Biochemist: The target is an antibiotic biosynthesis monooxygenase from Photobacterium: MIYLLAEIKANSHCIEKAKALLESLIAPTHLEAGCESYKLFADQNEAGLFVMQEVWLSQAHLDAHLESAHFLNFLTTADEYKLFEYVKLRPMNLVG

The starting design is an 81-residue minibinder: NIEEEIEEIIEEAIEELEEEEGILSEEAIDRLERRLEAVLAGSDYPVEAARRAAEFIRSRGGRPSKFELRQLGQILLLRRR

In silico complex, binder last:
Amino acid sequence: MIYLLAEIKANSHCIEKAKALLESLIAPTHLEAGCESYKLFADQNEAGLFVMQEVWLSQAHLDAHLESAHFLNFLTTADEYKLFEYVKLRPMNLVG
Amino acid sequence: NIEEEIEEIIEEAIEELEEEEGILSEEAIDRLERRLEAVLAGSDYPVEAARRAAEFIRSRGGRPSKFELRQLGQILLLRRR
């Protein structure tokens, strides 16, 4: 199992567009082989702060996701419209 | 540490991208790949990740964005063996 948290901060003037783009990843990602979890969370207090919670069956499945058309479109669109201040990828170990 | 070395290589590629008005030549891409390979050699990360990064940049016609290059740096570090 591969556990990944993506911490994502939208630029303040485009929060709804950034959220919509992130939401657009959910359905196609759930259809991928080895996607065990893919859930988007919004911080309760900080507007525009999101976490994508991801679980993949193996490294190979995560690798395929990172090469998928929907993920590559996310990168292109995010840059074209300057939607995000940062995206920080945090690979994690399950502790409990 | 390897994470700092990868980040440094990526930031230097971003500087070159900016200096060359948004394009990395084939020579620059090959140089980036070789530098990543050298850092990944003997680490917990597969050297193949350097080839995949270069392939991504070529798929963009040598014109990745700065955002994309920073994500490539982080994506490389996800491929731990």

Where do they meet?

Structural biologist: The structures and binding changes here are computational predictions, not observations. The binder's fourth helix lies against a hydrophobic surface formed by target helix residues L66, F71 and L75 and strand residues L4, V87, L89 and P91. The binder's third helix and loops reach a polar rim that includes target D63, E67, T76 and D79.

Biochemist: The first step mutates the binder with S65T, E68W, L78I and R79W. What happens?

Structural biologist: In the parent sequence, our best design so far, S65 hydrogen-bonds to target D79, E68 grazes target L75 and T76, L78 nestles among target L4, L66, L89 and P91, and R79 pairs with target D63 and E67. The set is predicted to destabilize the complex. I78 loses the packing, W79 the salt bridges and T65 the hydrogen bond, probably outweighing W68's contact with target L75.

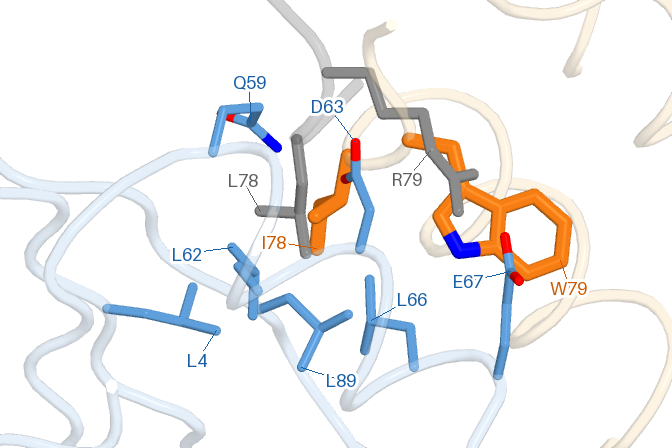
L78I and R79W near target L4, D63, L66 and E67, with old side chains gray, new ones orange and target residues blue. In every panel, a dashed line is a polar contact in that particular model; the text follows the consensus of the predictions, so the two can differ.

Biochemist: What about F56R, Q71Y, Q74F and L78T?

Structural biologist: Besides L78's cluster, this involves F56 on target L72 and L75, Q71 on target L75 and V87, and Q74, which hydrogen-bonds to the target backbone at V87 and L89. Predicted stability stays about the same. Y71 reaches target F71 and L89, while R56 and T78 make new hydrogen bonds, perhaps offsetting those lost with Q74.

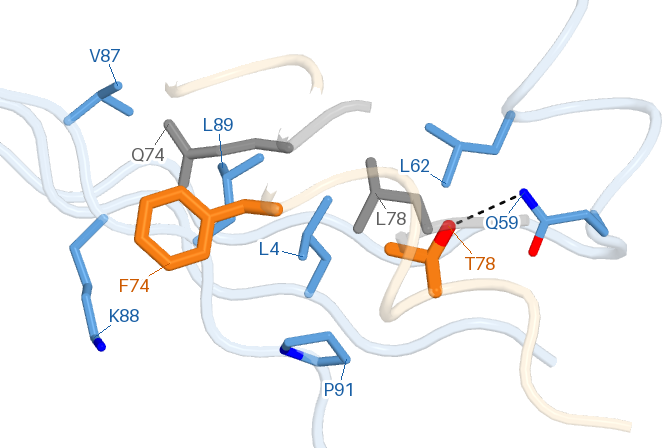
L78T and Q74F near target Q59, V87, L89 and P91.

Biochemist: And Q71F alone?

Structural biologist: Q71 rests against target L75 and V87 from the fourth helix. The mutation is predicted to leave stability essentially unchanged. The ring adds target L66, F71 and L89, but binder Q74, I75 and L78 each give up an interaction, which may cancel the gain.

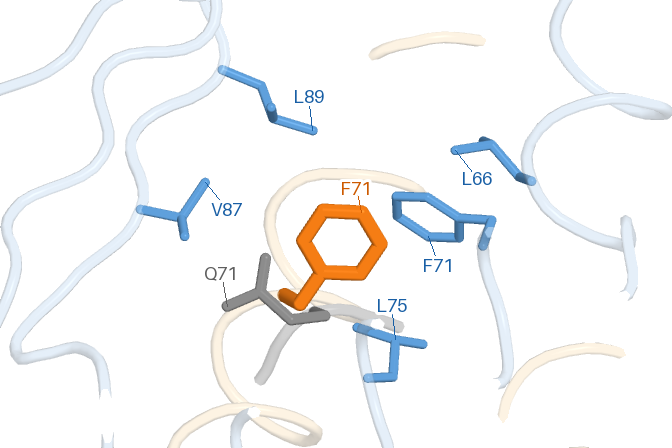
Q71F among target L66, F71, L75, V87 and L89.

Biochemist: How does Q71K compare?

Structural biologist: Replacing that same glutamine beside target L75 and V87 is predicted to destabilize the complex severely. No reliable bound arrangement emerges; presumably these hydrophobic surroundings cannot compensate for burying a charge.

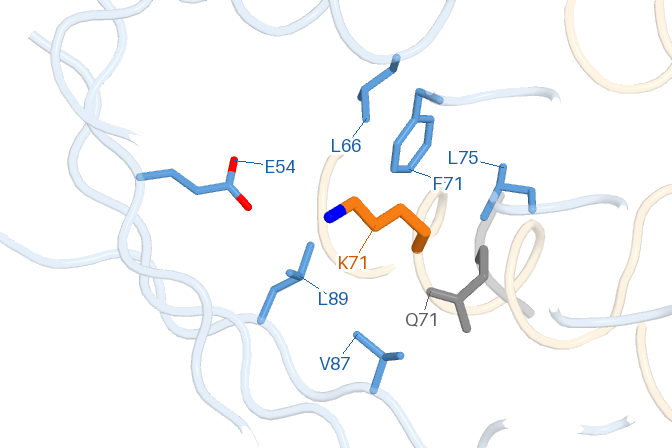
Q71K with target E54, L75, V87 and L89.

Biochemist: The next step combines R52K, R60K, F67Y and I75E.

Structural biologist: R52 forms a salt bridge with target E67, R60 hydrogen-bonds to target T76, F67 touches target A78 and V87, and I75 meets target L66 and F71. Strong destabilization is predicted, and the binder's placement becomes uncertain. Glutamate facing hydrophobic residues is a plausible cause, though it isn't tested alone.

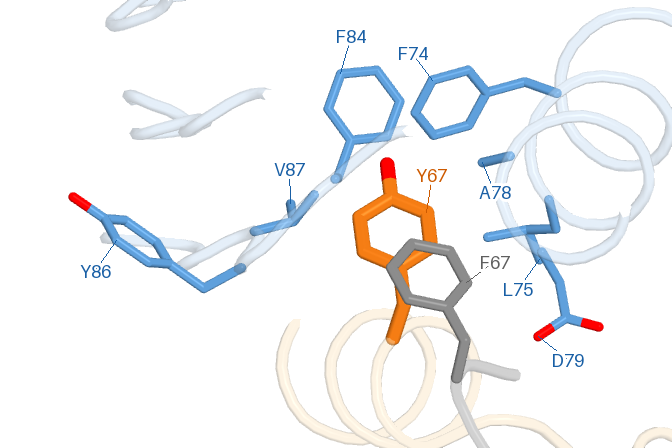
F67Y, overlaid on the parent's pose, near target A78, F84 and V87.

Biochemist: What does E68I do?

Structural biologist: E68, in the fourth helix, only brushes target L75 and T76. This mutation is predicted to stabilize the complex greatly, and it enters the parent sequence. I68 packs against target L75 and D79, although binder R60 loses its hydrogen bond. Isoleucine probably helps both by covering the leucine and by removing a negative charge near the aspartate.

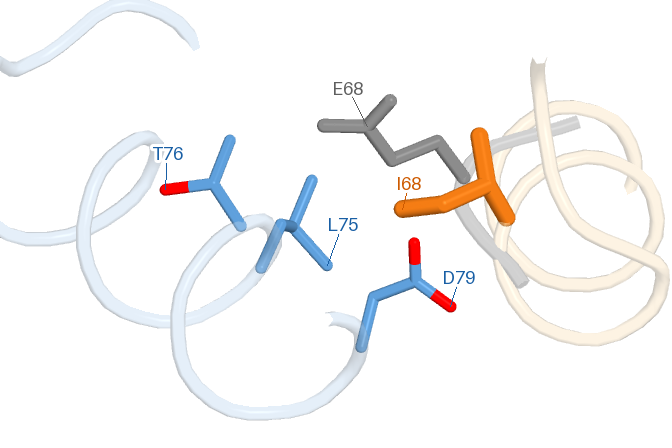
E68I beside target L75, T76 and D79.

Biochemist: And Q71F on this new parent sequence?

Structural biologist: Here Q71 touches target L75 and V87 and hydrogen-bonds to the latter's backbone. Now phenylalanine is predicted to stabilize the complex, so it is kept. It contacts target F74, L75, V87 and L89, while binder R60 and S65 gain interactions with target D79. The ring sits differently than before, suggesting that neighbouring I68 changes how well it fits.

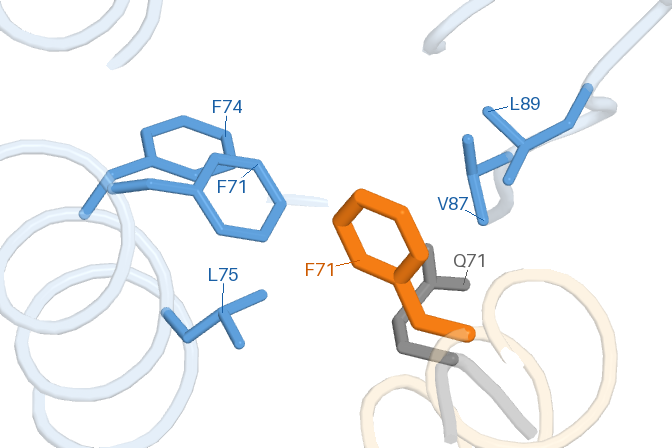
Q71F among target F74, L75, V87 and L89.

Biochemist: Suppose we take F56K, F67Y, F71L and L78A together.

Structural biologist: F56 covers target L75, F67 lies along target F84, Y86 and V87, and binder F71 and L78 occupy their hydrophobic clusters. The combination is predicted to destabilize the complex sharply. There is no dependable pose to inspect, but disturbing so much hydrophobic packing at once is a likely reason.

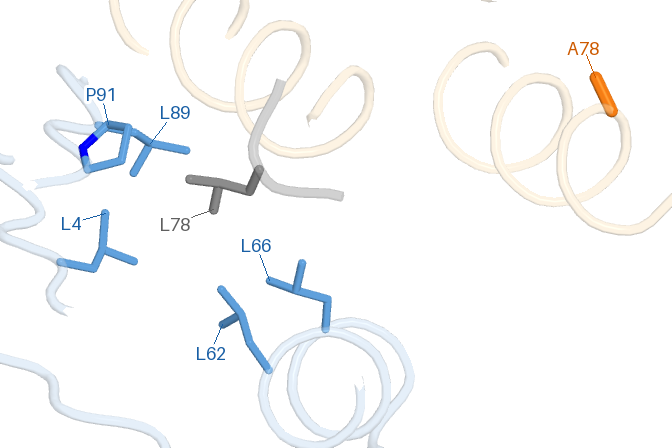
L78A, overlaid on the parent's pose, near target L4, L66, L89 and P91.

Biochemist: What follows from R52E, F56L, I75K and R80E?

Structural biologist: R52 pairs with target E67, F56 touches target L75, I75 contacts target F71 and L75, and R80 skims target Q59. The prediction is a heavily destabilized complex. E52 puts a like charge beside target E67, K75 lies against target L66, and L56 and E80 contribute little contact. Repulsion and poorer hydrophobic packing could both matter.

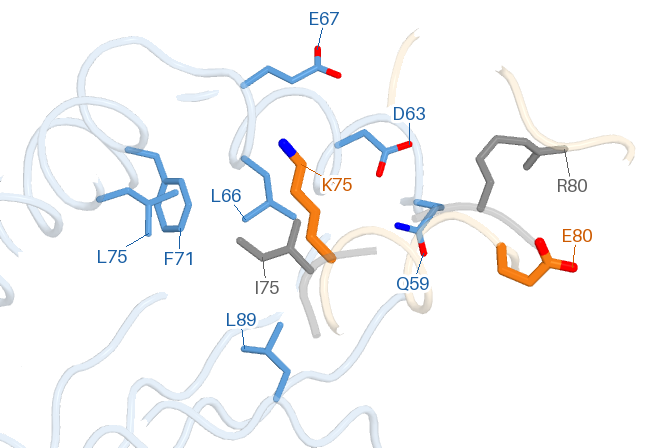
I75K and R80E with target Q59, L66, F71 and L75.

Biochemist: And F56D, R60S, F67I and I75M?

Structural biologist: R60 now forms salt bridges with target D79 and E80, while F56, F67 and I75 make the hydrophobic contacts just described. These mutations are predicted to destabilize the complex markedly. D56 and S60 have no lasting contact, I67 misses target F84, and M75 trades target L75 for L66. Weakening the third helix's hold may explain much of it.

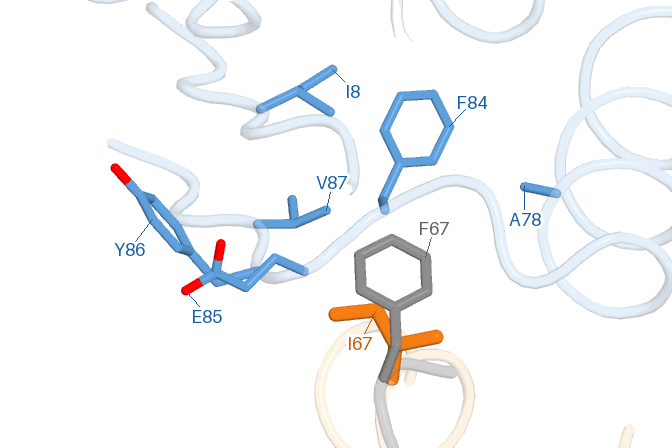
F67I near target F84, Y86 and V87.

Biochemist: What about binder F71L by itself?

Structural biologist: The ring touches target F74, L75, V87 and L89. Leucine is predicted neither to stabilize nor to destabilize the complex appreciably, so the parent sequence stands. It keeps those partners except F74, which suggests that hydrophobic bulk matters more here than aromaticity.

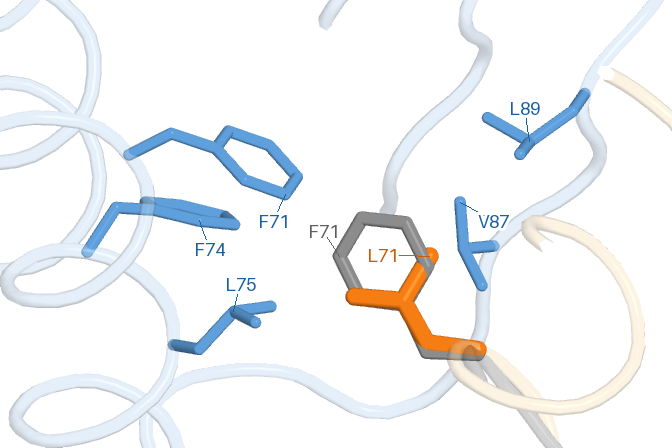
Binder F71L among target F74, L75, V87 and L89.

Biochemist: The next step is E3H.

Structural biologist: E3, in the first helix, makes a salt bridge with target K88. Computed stability hardly moves, and E3 stays. Histidine makes no persistent contact, so that bridge appears dispensable.

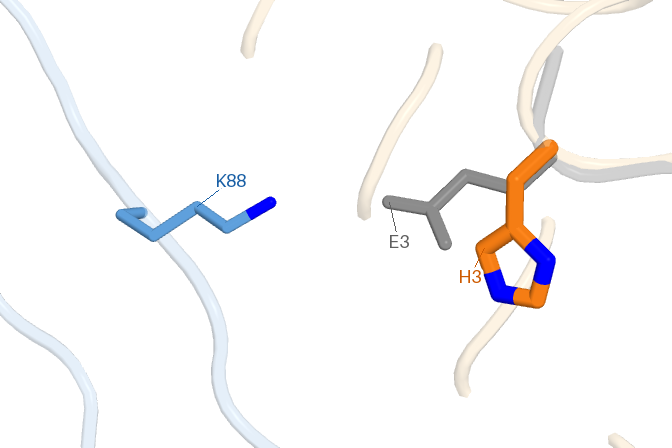
E3H with target K88.

Biochemist: How do F56W, S65Y, I75M and L78I fare?

Structural biologist: Loop residue S65 hydrogen-bonds to target D79 and touches target K82; F56 and I75 share target L75, and L78 sits in its usual cluster. Together the mutations are predicted to destabilize the complex. The new residues keep or extend most contacts, so the cause is unclear. Binder I68 does lose target L75, perhaps because bulkier neighbours displace it.

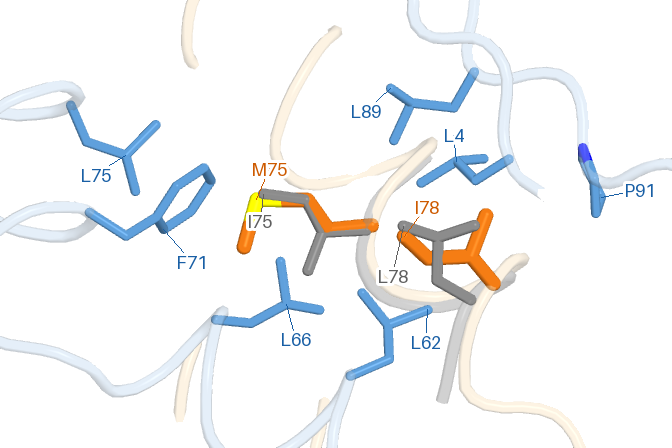
L78I and I75M near target L4, L66, F71 and L89.

Biochemist: And I29S, F56L, S65T and L78A?

Structural biologist: I29, in the second helix, has no regular target partner; F56 meets target L75, S65 target D79 and K82, and L78 target L4, L66, L89 and P91. A large destabilization is predicted. The binder shifts, A78 retains only target P91, and L56 scarcely reaches target L75. Shrinking these side chains probably loosens the fit, and I29S might also affect the binder's fold.

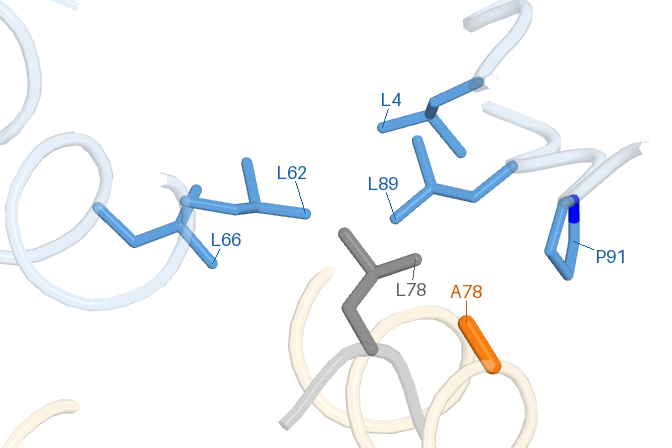
L78A with target L4, L66, L89 and P91.

Biochemist: What happens with I68Y?

Structural biologist: I68 sits against target L75 and D79. Tyrosine is predicted to destabilize the complex substantially. It still touches target L75, but binder F56 loses that residue, binder R60 loses its bridge to target D79, and binder K66 approaches the like-charged target K82. The ring seems too large to fit without disturbing its neighbours.

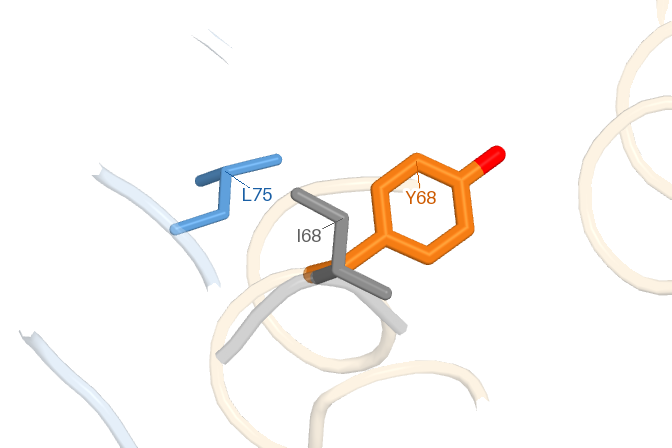
I68Y beside target L75, with the parent binder overlaid on the new pose.

Biochemist: And binder F71W?

Structural biologist: The phenylalanine lies among target F74, L75, V87 and L89. With tryptophan, the complex is predicted to be greatly destabilized. The indole reaches target I8 but leaves target L89, and binder I75 and S65 each lose a contact. Since leucine is tolerated, this looks like a limit on size or shape.

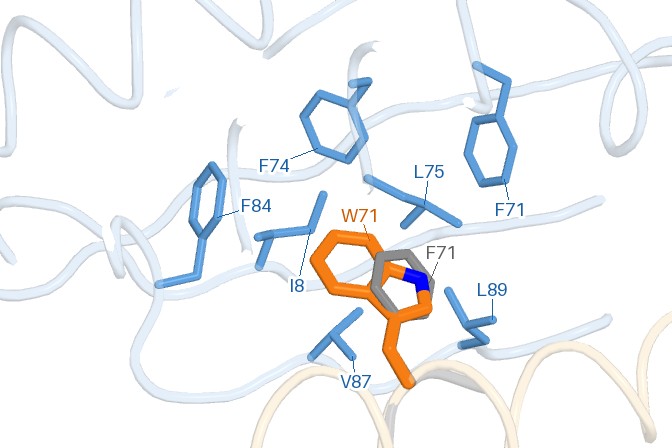
Binder F71W near target I8, F74, V87 and L89.

Biochemist: What comes of N1G, A38S, V47P and I75L?

Structural biologist: Only I75 consistently touches the target, at its F71 and L75. The set is predicted to stabilize the complex, and all four mutations join the parent sequence. Binder L75 keeps both partners and adds target L89, while binder F56 gains target T76. A better-fitting leucine is plausible, but the other three, still without steady contacts, could act through the binder's fold.

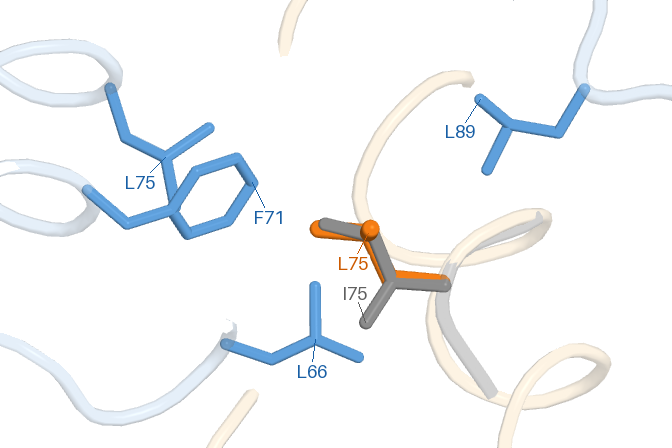
I75L among target L66, F71, L75 and L89.

Biochemist: How about R60K, F67V, I68N and L78E?

Structural biologist: R60 pairs with target D79 and E80, F67 spans target F84 through V87, I68 touches target L75 and D79, and L78 fills its cluster. This step is predicted to destabilize the complex severely, leaving no trustworthy pose. Polar side chains at hydrophobic positions 68 and 78 are likely contributors.

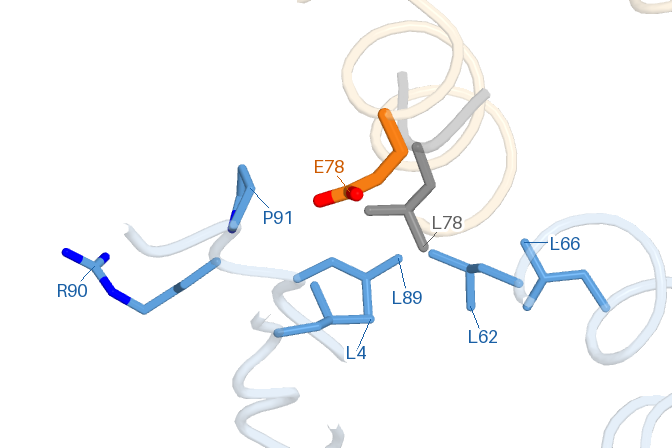
L78E with target L4, L66, L89 and P91.

Biochemist: And R52M, F56Q, F71L and L78F?

Structural biologist: R52 bridges to target E67, F56 covers target L75 and T76, and binder F71 and L78 hold their clusters. The predicted result is a strongly destabilized complex. M52 cannot form the salt bridge, Q56 disengages, L71 loses target F74, and F78 loses target L66. F71L alone is neutral in the earlier parent sequence, so suspicion falls mainly on the others.

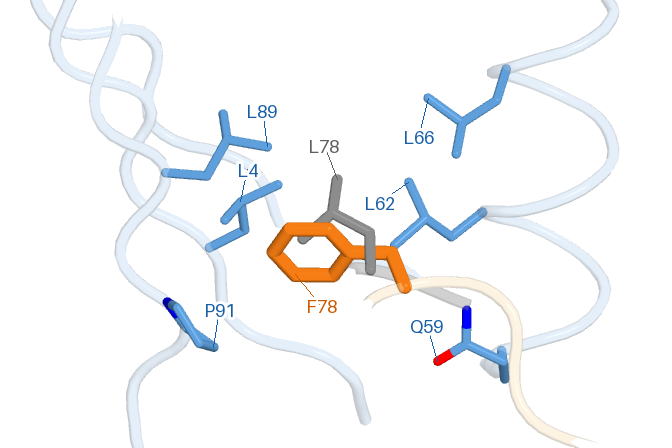
L78F near target L4, Q59, L66, L89 and P91.

Biochemist: Which design comes out best overall?

Structural biologist: The one carrying N1G, A38S, V47P, E68I, Q71F and I75L, which together are predicted to stabilize the complex greatly relative to the start: GIEEEIEEIIEEAIEELEEEEGILSEEAIDRLERRLESVLAGSDYPPEAARRAAEFIRSRGGRPSKFILRFLGQLLLLRRR

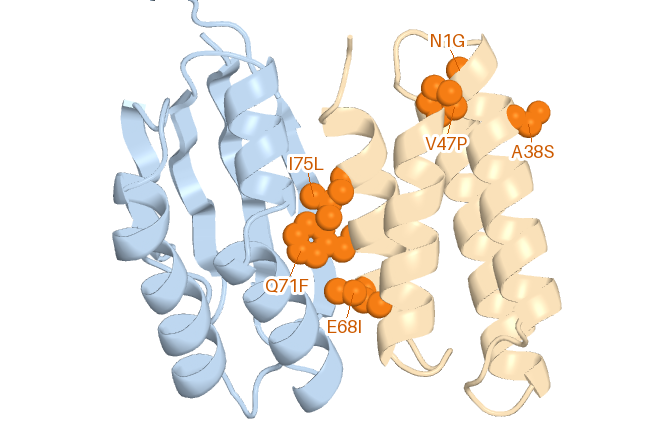
The final complex, with the target pale blue, the binder pale orange and side chains that differ from the start as orange spheres.

Biochemist: So what does this target want from a binder?

Structural biologist: The predictions favor a helix presenting well-sized hydrophobic side chains to the target's helices and strands. The clearest evidence is at binder position 68, where isoleucine far outperforms glutamate and tyrosine, and at 71, where phenylalanine or leucine suits once I68 is present. Binder F56, F67, L75 and L78 complete the hydrophobic face, though their support comes from combined mutations.

Around that face, the favored design keeps polar partners: binder R52 and R79 for target E67, R60 for target D79 and E80, S65 for target D79, and Q74 for the target's strand backbone. The predictions argue against lysine or tryptophan at 71 and tyrosine at 68. Less directly, they discourage charges at 75 or 78, trimming F56 or cutting L78 to alanine, and placing acidic side chains opposite the target's acidic rim.